Binder design against a flavin reductase like domain-containing protein

The site on this flavin reductase like domain-containing protein posed a mixed chemical problem. Aromatic side chains needed shielding from water, exposed backbone needed hydrogen-bond partners, and several arginines and an aspartate put charge among them. Structures and binding outcomes alike were computed here, and nothing was measured.

Target sequence: MATPGIADTSPDISPQQWRAGMAQFASGVTVITTLDSQGMPTGTTVSAFCSLSLNPMLLLVSLDKRSNTLSSLLTQGVFAVNILSQPQQSVAFQCGSRDKGKFSQIPHTMSRYGLPLIDGCIAHIECKVHQSIEGGDHNIIIGEPLSLVSYPDVSPMIYHQGRFI

Starting minibinder, 91 residues: SDIEDLLEEDFNEQEREAVKMIEGLELELDEEIFDEEDNILRLVLKNRQIIDFHFYEGGAWVYFMDHGQLWAFDISEKLALKIAKYIEANQ

The predicted pose of the binder on its target:
């Protein structure tokens, strides 16, 4: 869609148009995990993830400022990206809640870096926080990888048009 | 606004937060689907966003993806039904 090049105009895009347009973009689904201030597992379900750079190797995730996981992640300085597999809809929903005890019911392993790694995922990427950038009502978290393990025979969870496929 | 009128004094903080976040959505209903087997009421909004209510004994999970983040709230069945009815009535 071409921008006309006129300076100083507000976009004529309604919130309804915005949400409908973003729904066209299919993505995987992740759970971002870290530890809270009491050393307990915490995390949240996020589709806003992508590879950012090869040299240096960087990825990014976008986290809502209202997320408890964002504040924990910034305090800890480390986090894991748990890329979900096709049958993990229950995990995705549970990790979207603010229930502090939710990880007692989600099978996971604690890594050598002390991070929760959710069982059954298609990949785990552990990162230290490289940078945090404010972007309106979200922060962009740039991560520098510490480890990457993938499970190529496991089918991914896909999010498209408001649906998990 | 009008959806805030659903709140009663004895609703908890999670329930109040659920109402606040749902108020921020574009609540124009396109389609309603009830999965009787799994006891899930699915509200498909005209902007393609989906709000699901998974009813269980004594309550409901309400969940939706918004701006790349999934939100899920464990709320009373009473509130879940009030929210669903509000959205259905405001077509």
């Amino acid at each position: 869609m071409a921008t006309p090049g006129i300076a100083d105009t507000s976009p004529d895009i309604s919130p309804q148009q915005w949400r409908a347009g973003m729904a066209q973009f299919a993505s995987g689904v992740t759970v971002i995990t870290t530890l809270d201030s009491q050393g307990m597992p915490t995390g949240t379900t996020v589709s806003a993830f992508c590879s950012l750079s090869l040299n240096p190797m960087l990825l990014l995730v976008s986290l809502d400022k209202r997320s408890n996981t964002l504040s924990s992640l910034l305090t800890q300085g480390v986090f894991a990206v748990n890329i979900l597999s096709q049958p993990q809809q229950s995990v995705a929903f549970q990790c979207g809640s603010r229930d502090k005890g939710k990880f007692s019911q989600i099978p996971h392993t604690m890594s050598r870096y002390g991070l929760p790694l959710i069982d059954g995922c298609i990949a785990h990427i552990e990162c230290k926080v490289h940078q945090s950038i404010e972007g309106g009502d979200h922060n962009i978290i740039i991560g520098e990888p510490l480890s990457l393990v993938s499970y190529p025979d496991v089918s991914p969870m896909i999010y498209h048009q408001g649906r998990f496929i | 606004s009008d959806i805030e009128d659903l709140l009663e004094e004895d609703f908890n903080e999670q329930e109040r937060e659920a109402v606040k976040m749902i108020e921020g959505l574009e609540l124009e209903l396109d389609e309603e689907i009830f999965d009787e087997e799994d006891n899930i009421l699915r509200l498909v909004l005209k902007n393609r966003q989906i709000i699901d209510f998974h009813f269980y004994e004594g309550g409901a999970w309400v969940y939706f993806m918004d701006h790349g983040q999934l939100w899920a709230f464990d709320i009373s069945e009473k509130l879940a039904l009030k929210i669903a009815k509000y959205i259905e009535a405001n077509q």

In the starting model, the binder's fifth strand and the loop before it formed backbone hydrogen bonds with target T45, S47 and G96. Neighbouring strands and the first helix added side-chain contacts. Below, target residues are labelled as such, and all others belong to the binder. Only edits that improved on the best design so far were carried forward.

Y63V seemed not to matter for predicted binding. On the fourth strand, valine still lay against target F93 as tyrosine had, and H54 now reached that ring too, while M65 lost target F164. These changes may have offset one another.

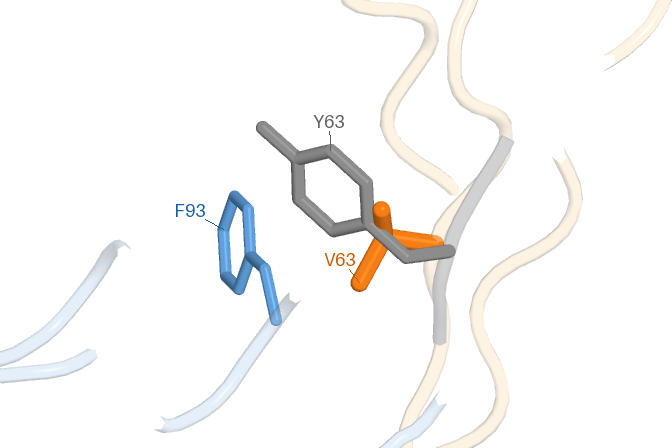
Y63V beside target F93, with the old side chain gray, the new one orange and the target blue. These views use one predicted model apiece and draw its polar contacts as dashes; the text goes by what most predictions agree on, which may be fewer bonds.

When Q69M was introduced, modelled binding stayed about the same. This fifth-strand glutamine had hydrogen-bonded to target T44 and the backbone of target D64. Methionine instead rested against target T44, L63 and D64, so packing apparently compensated for the polar contacts.

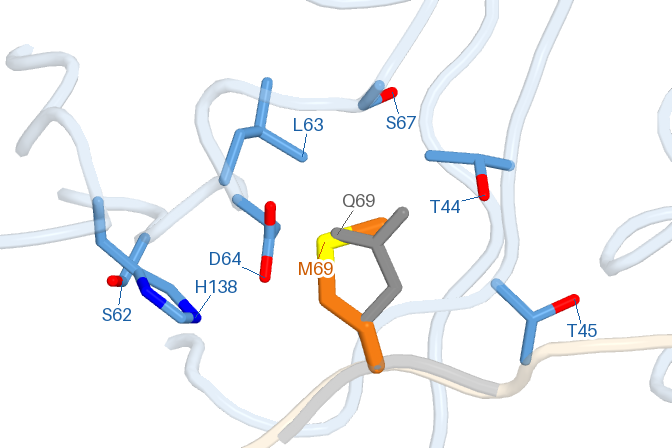
Q69M among target T44, T45, L63 and D64.

With N47D, computed binding stayed put. The loop residue remained against target Q16 and R19 and added a backbone hydrogen bond to target A20, without evident benefit.

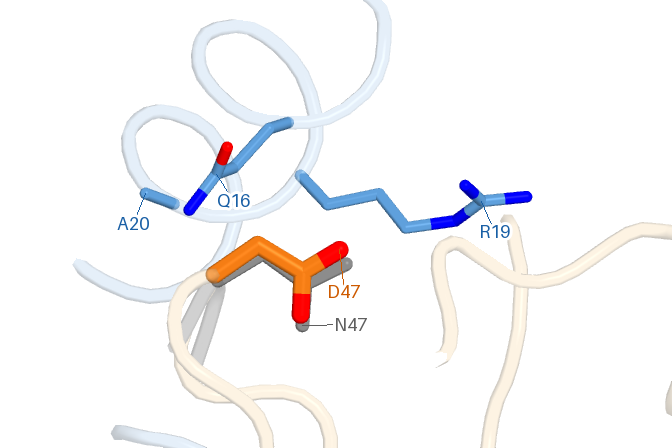
N47D with target Q16, R19 and A20.

The D2N/E28K/H67F variant was predicted to bind less avidly than the best design so far. Neither N2 nor K28 made steady contact. Loop residue 67 traded its backbone hydrogen bond to target H138 for packing against target W18 and M22. That may have been a poor exchange, although the edits were not separated.

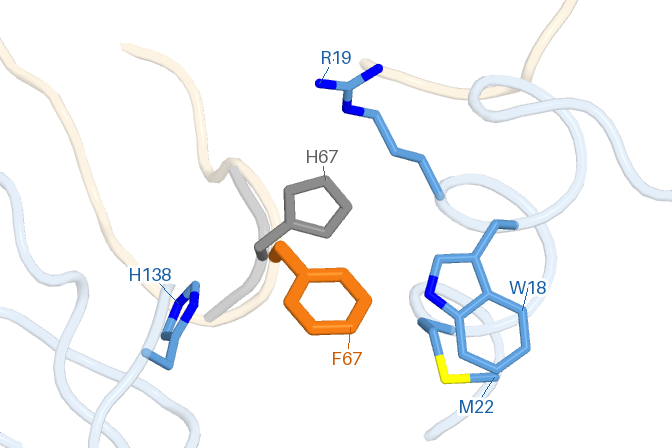
H67F with target W18, R19, M22 and H138.

M21A seemed to hurt predicted binding. Methionine had reached from the first helix to target R66, whereas alanine made no steady contact, and E17 also stopped resting on target R98. Shortening the side chain probably loosened this edge of the interface.

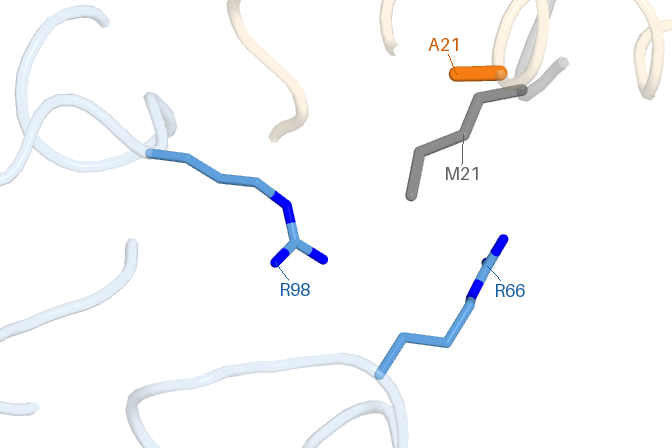
M21A near target R66 and R98.

When M21L/E26T/Y63A was introduced, modelled binding weakened greatly. The original residues had touched target R66, target P15 and Q16, and target F93, respectively. No reliable arrangement of the complex emerged, so the damage could not be traced to any one edit.

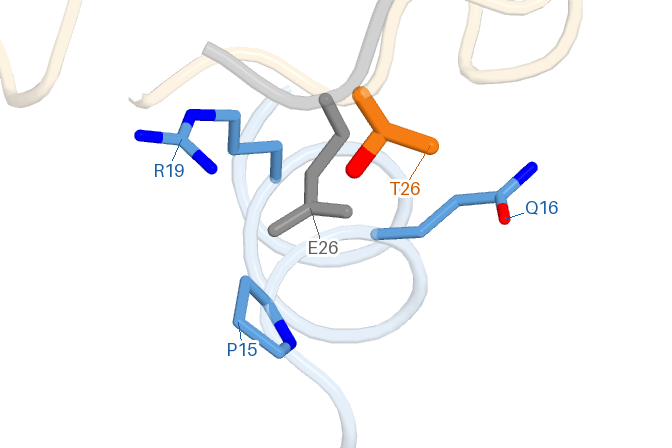
E26T with target P15, Q16 and R19.

With W71N, computed binding went far down. The fifth-strand tryptophan had lain against target D64 and R66, and without it the binder could not be placed with confidence. A broad indole ring can cover an arginine side chain, which a small amide probably could not do.

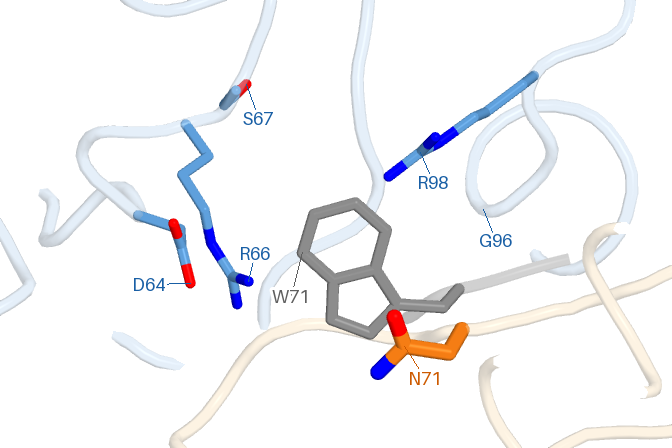
W71N near target D64, R66 and R98.

The R48G variant was predicted to bind more avidly than the best design so far, and it replaced the starting design. On the third strand, arginine had touched target A23 but sat near the like charge of target R163. Glycine only grazed target Q16 and R19, while the N47 backbone gained hydrogen bonds to them and R42 bonded to the backbone of target G162. Less repulsion and a freer backbone plausibly let the binder resettle, even though some packing, including M21 against target R66, was lost.

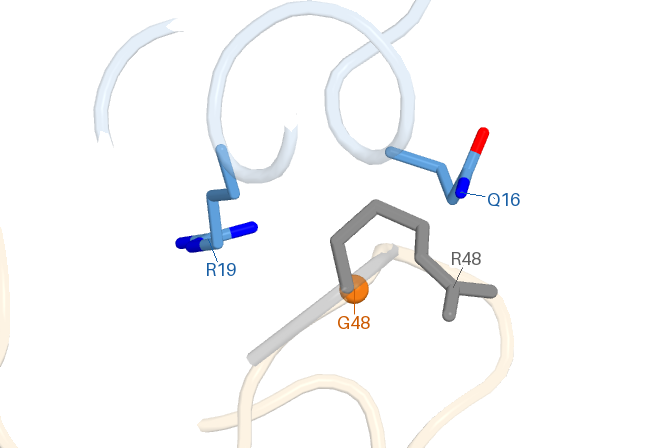
R48G near target Q16 and R19, with the old binder laid onto the new pose.

R42Y/H54G seemed to hurt predicted binding. Tyrosine on the second strand lost arginine's hydrogen bond to target G162, and the new N47 backbone bonds vanished as well. Position 54 had no steady contact before or after, but glycine can destabilize a strand, so either edit could have contributed.

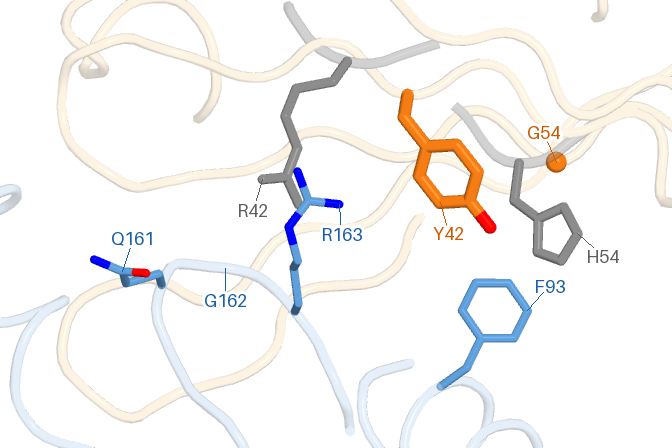
R42Y/H54G with target F93, Q161, G162 and R163.

When E17K/R42T/Q69L was introduced, modelled binding weakened sharply, and no dependable pose remained. The edits removed the side chains that had formed a salt bridge with target R98 and hydrogen bonds with target G162, T44 and T45. Lysine may also have repelled target R98, but the individual costs were unknown.

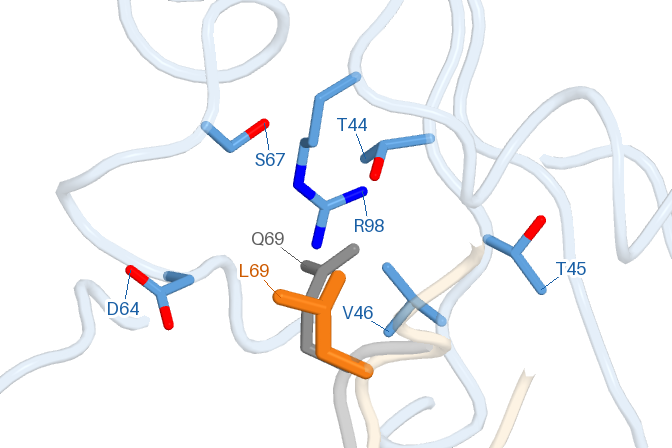
Q69L among target T44, T45, V46 and D64.

With Q49L/H54L, computed binding went up, and both third-strand edits were kept. L49 lay against target R19 as glutamine had, and L54 now brushed target Q89 and F93. Leucine may have suited the arginine's hydrocarbon stem or the nearby aromatic patch, but such small contact changes did not clearly explain the gain.

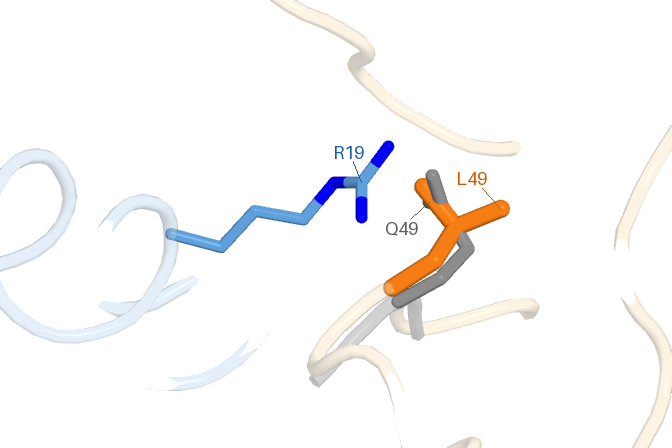
Q49L beside target R19.

The Q14D/M21L/Q69E variant was expected to bind less avidly than the best design so far. In the first helix, position 14 lost contact with target D99, and position 21 remained marginal. E69 still hydrogen-bonded to target T44 but brought a negative charge close to target D64. Repulsion was a plausible cause, consistent with the earlier tolerance of neutral methionine there.

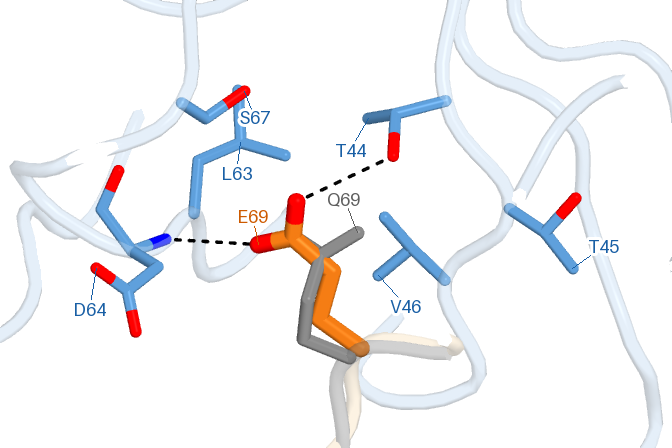
Q69E with target T44, T45 and D64.

K46R/L49V seemed to hurt predicted binding. Loop residue 46 still only skimmed target Q16, and valine still met target R19. The shorter side chain might have covered that arginine less well, but the contacts gave no clear explanation.

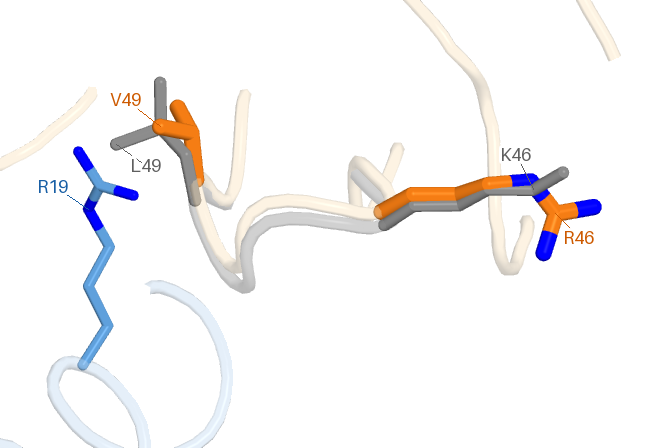
K46R/L49V near target R19.

When Y63W/D66R/A72S was introduced, modelled binding became far weaker. On the fourth strand, D66 had formed a salt bridge with target R19, and its replacement faced like charges at target R19 and target R66. W63 kept target F93 but lost target F164, while S72 added hydrogen bonds to the backbone of target F93 and S97. Charge reversal was a likely contributor, though it was never tested alone.

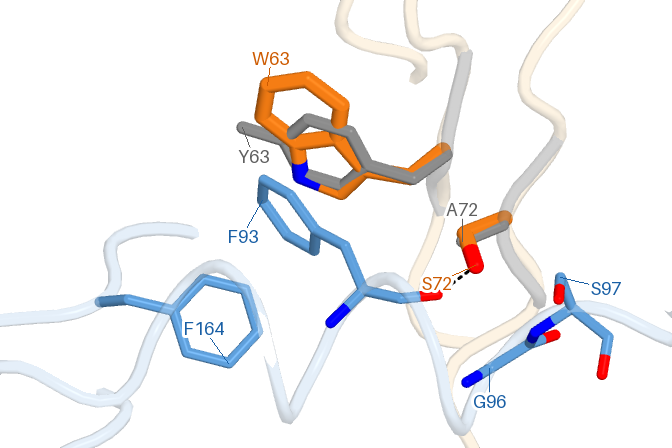
Y63W/A72S with target F93, G96, S97 and F164.

With M21Q/L49N, computed binding dropped steeply. Q21 still grazed target R66 and R98, N49 still met target R19, and new contacts even appeared elsewhere, so the contacts did not account for the drop. Asparagine is short, polar and poorly suited to strands, which may have mattered at position 49.

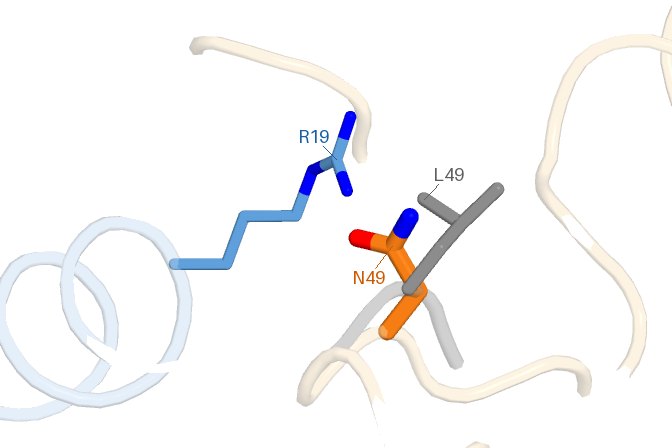
L49N beside target R19.

The L70I variant was predicted to bind far less avidly than the best design so far. From the fifth strand, leucine had nestled among target T45, A92, F93, G96 and F164. Isoleucine kept the backbone bond to target T45 but no longer reached target A92, F93 or G96. Because these side chains are isomers, the loss pointed to shape: branching nearer the backbone apparently fitted the pocket badly.

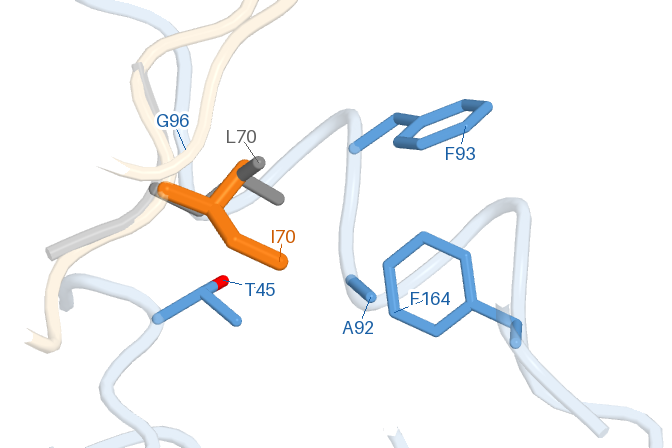
L70I among target T45, A92, F93, G96 and F164.

N47D/F64Y/H67E seemed to help predicted binding, and all three edits were kept. Both loop positions retained their backbone bonds, while D47 added a salt bridge with target R19 and E67 a hydrogen bond to target W18. Position 64 made no steady contact in either form. The added polar contacts plausibly helped, but N47D alone had been neutral in the starting design, so no single edit could take the credit.

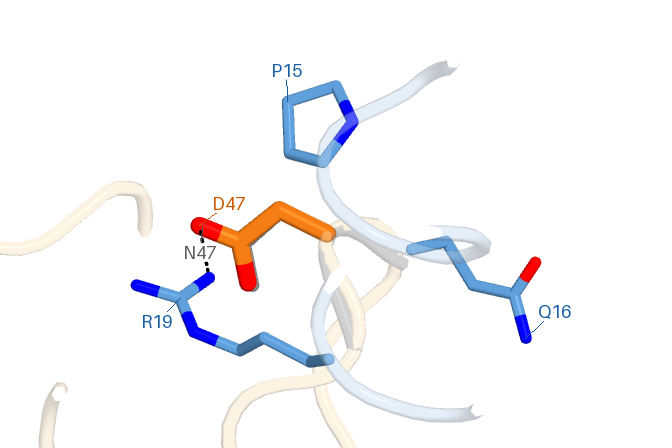
N47D with target P15, Q16 and R19.

The best design overall carried N47D/R48G/Q49L/H54L/F64Y/H67E. It was predicted to bind far better than the start, with a confidently modelled interface.

Final sequence: SDIEDLLEEDFNEQEREAVKMIEGLELELDEEIFDEEDNILRLVLKDGLIIDFLFYEGGAWVYYMDEGQLWAFDISEKLALKIAKYIEANQ

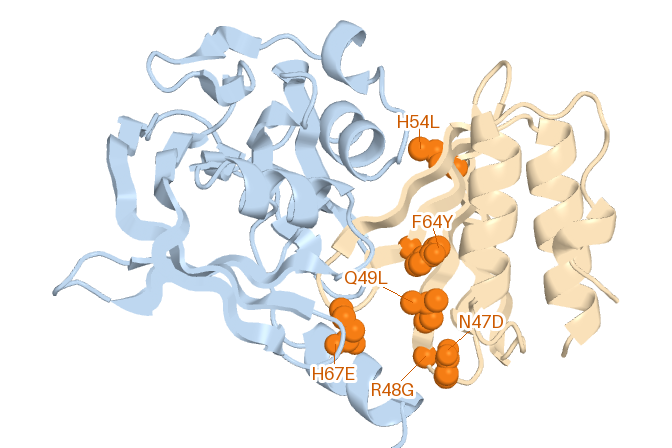
The final complex, with the target pale blue, the binder pale orange and side chains that differ from the start as orange spheres.

Taken together, the predictions favored a binder whose residues 68 to 72 held backbone hydrogen bonds to target S47, T45 and G96. Within that stretch, they favored leucine at 70 for the pocket lined by target F93 and F164, and tryptophan at 71 against target D64 and R66. Position 69 accepted uncharged glutamine or methionine, and position 63 accepted tyrosine or valine against target F93, at least in the starting design.

Around that core, the favored design met target R19 with acidic D47 and D66 and hydrophobic L49, target R98 with E17, target W18 with E67, and the backbone of target G162 with R42, and it had glycine in place of arginine at 48. The clearest changes to avoid were isoleucine at 70, asparagine at 71 and, in the starting pose, alanine at 21. With less certainty, since the edits came in groups, the predictions also disfavored positive charge at 17 or 66, negative charge at 69, loss of arginine at 42, and valine or asparagine at 49.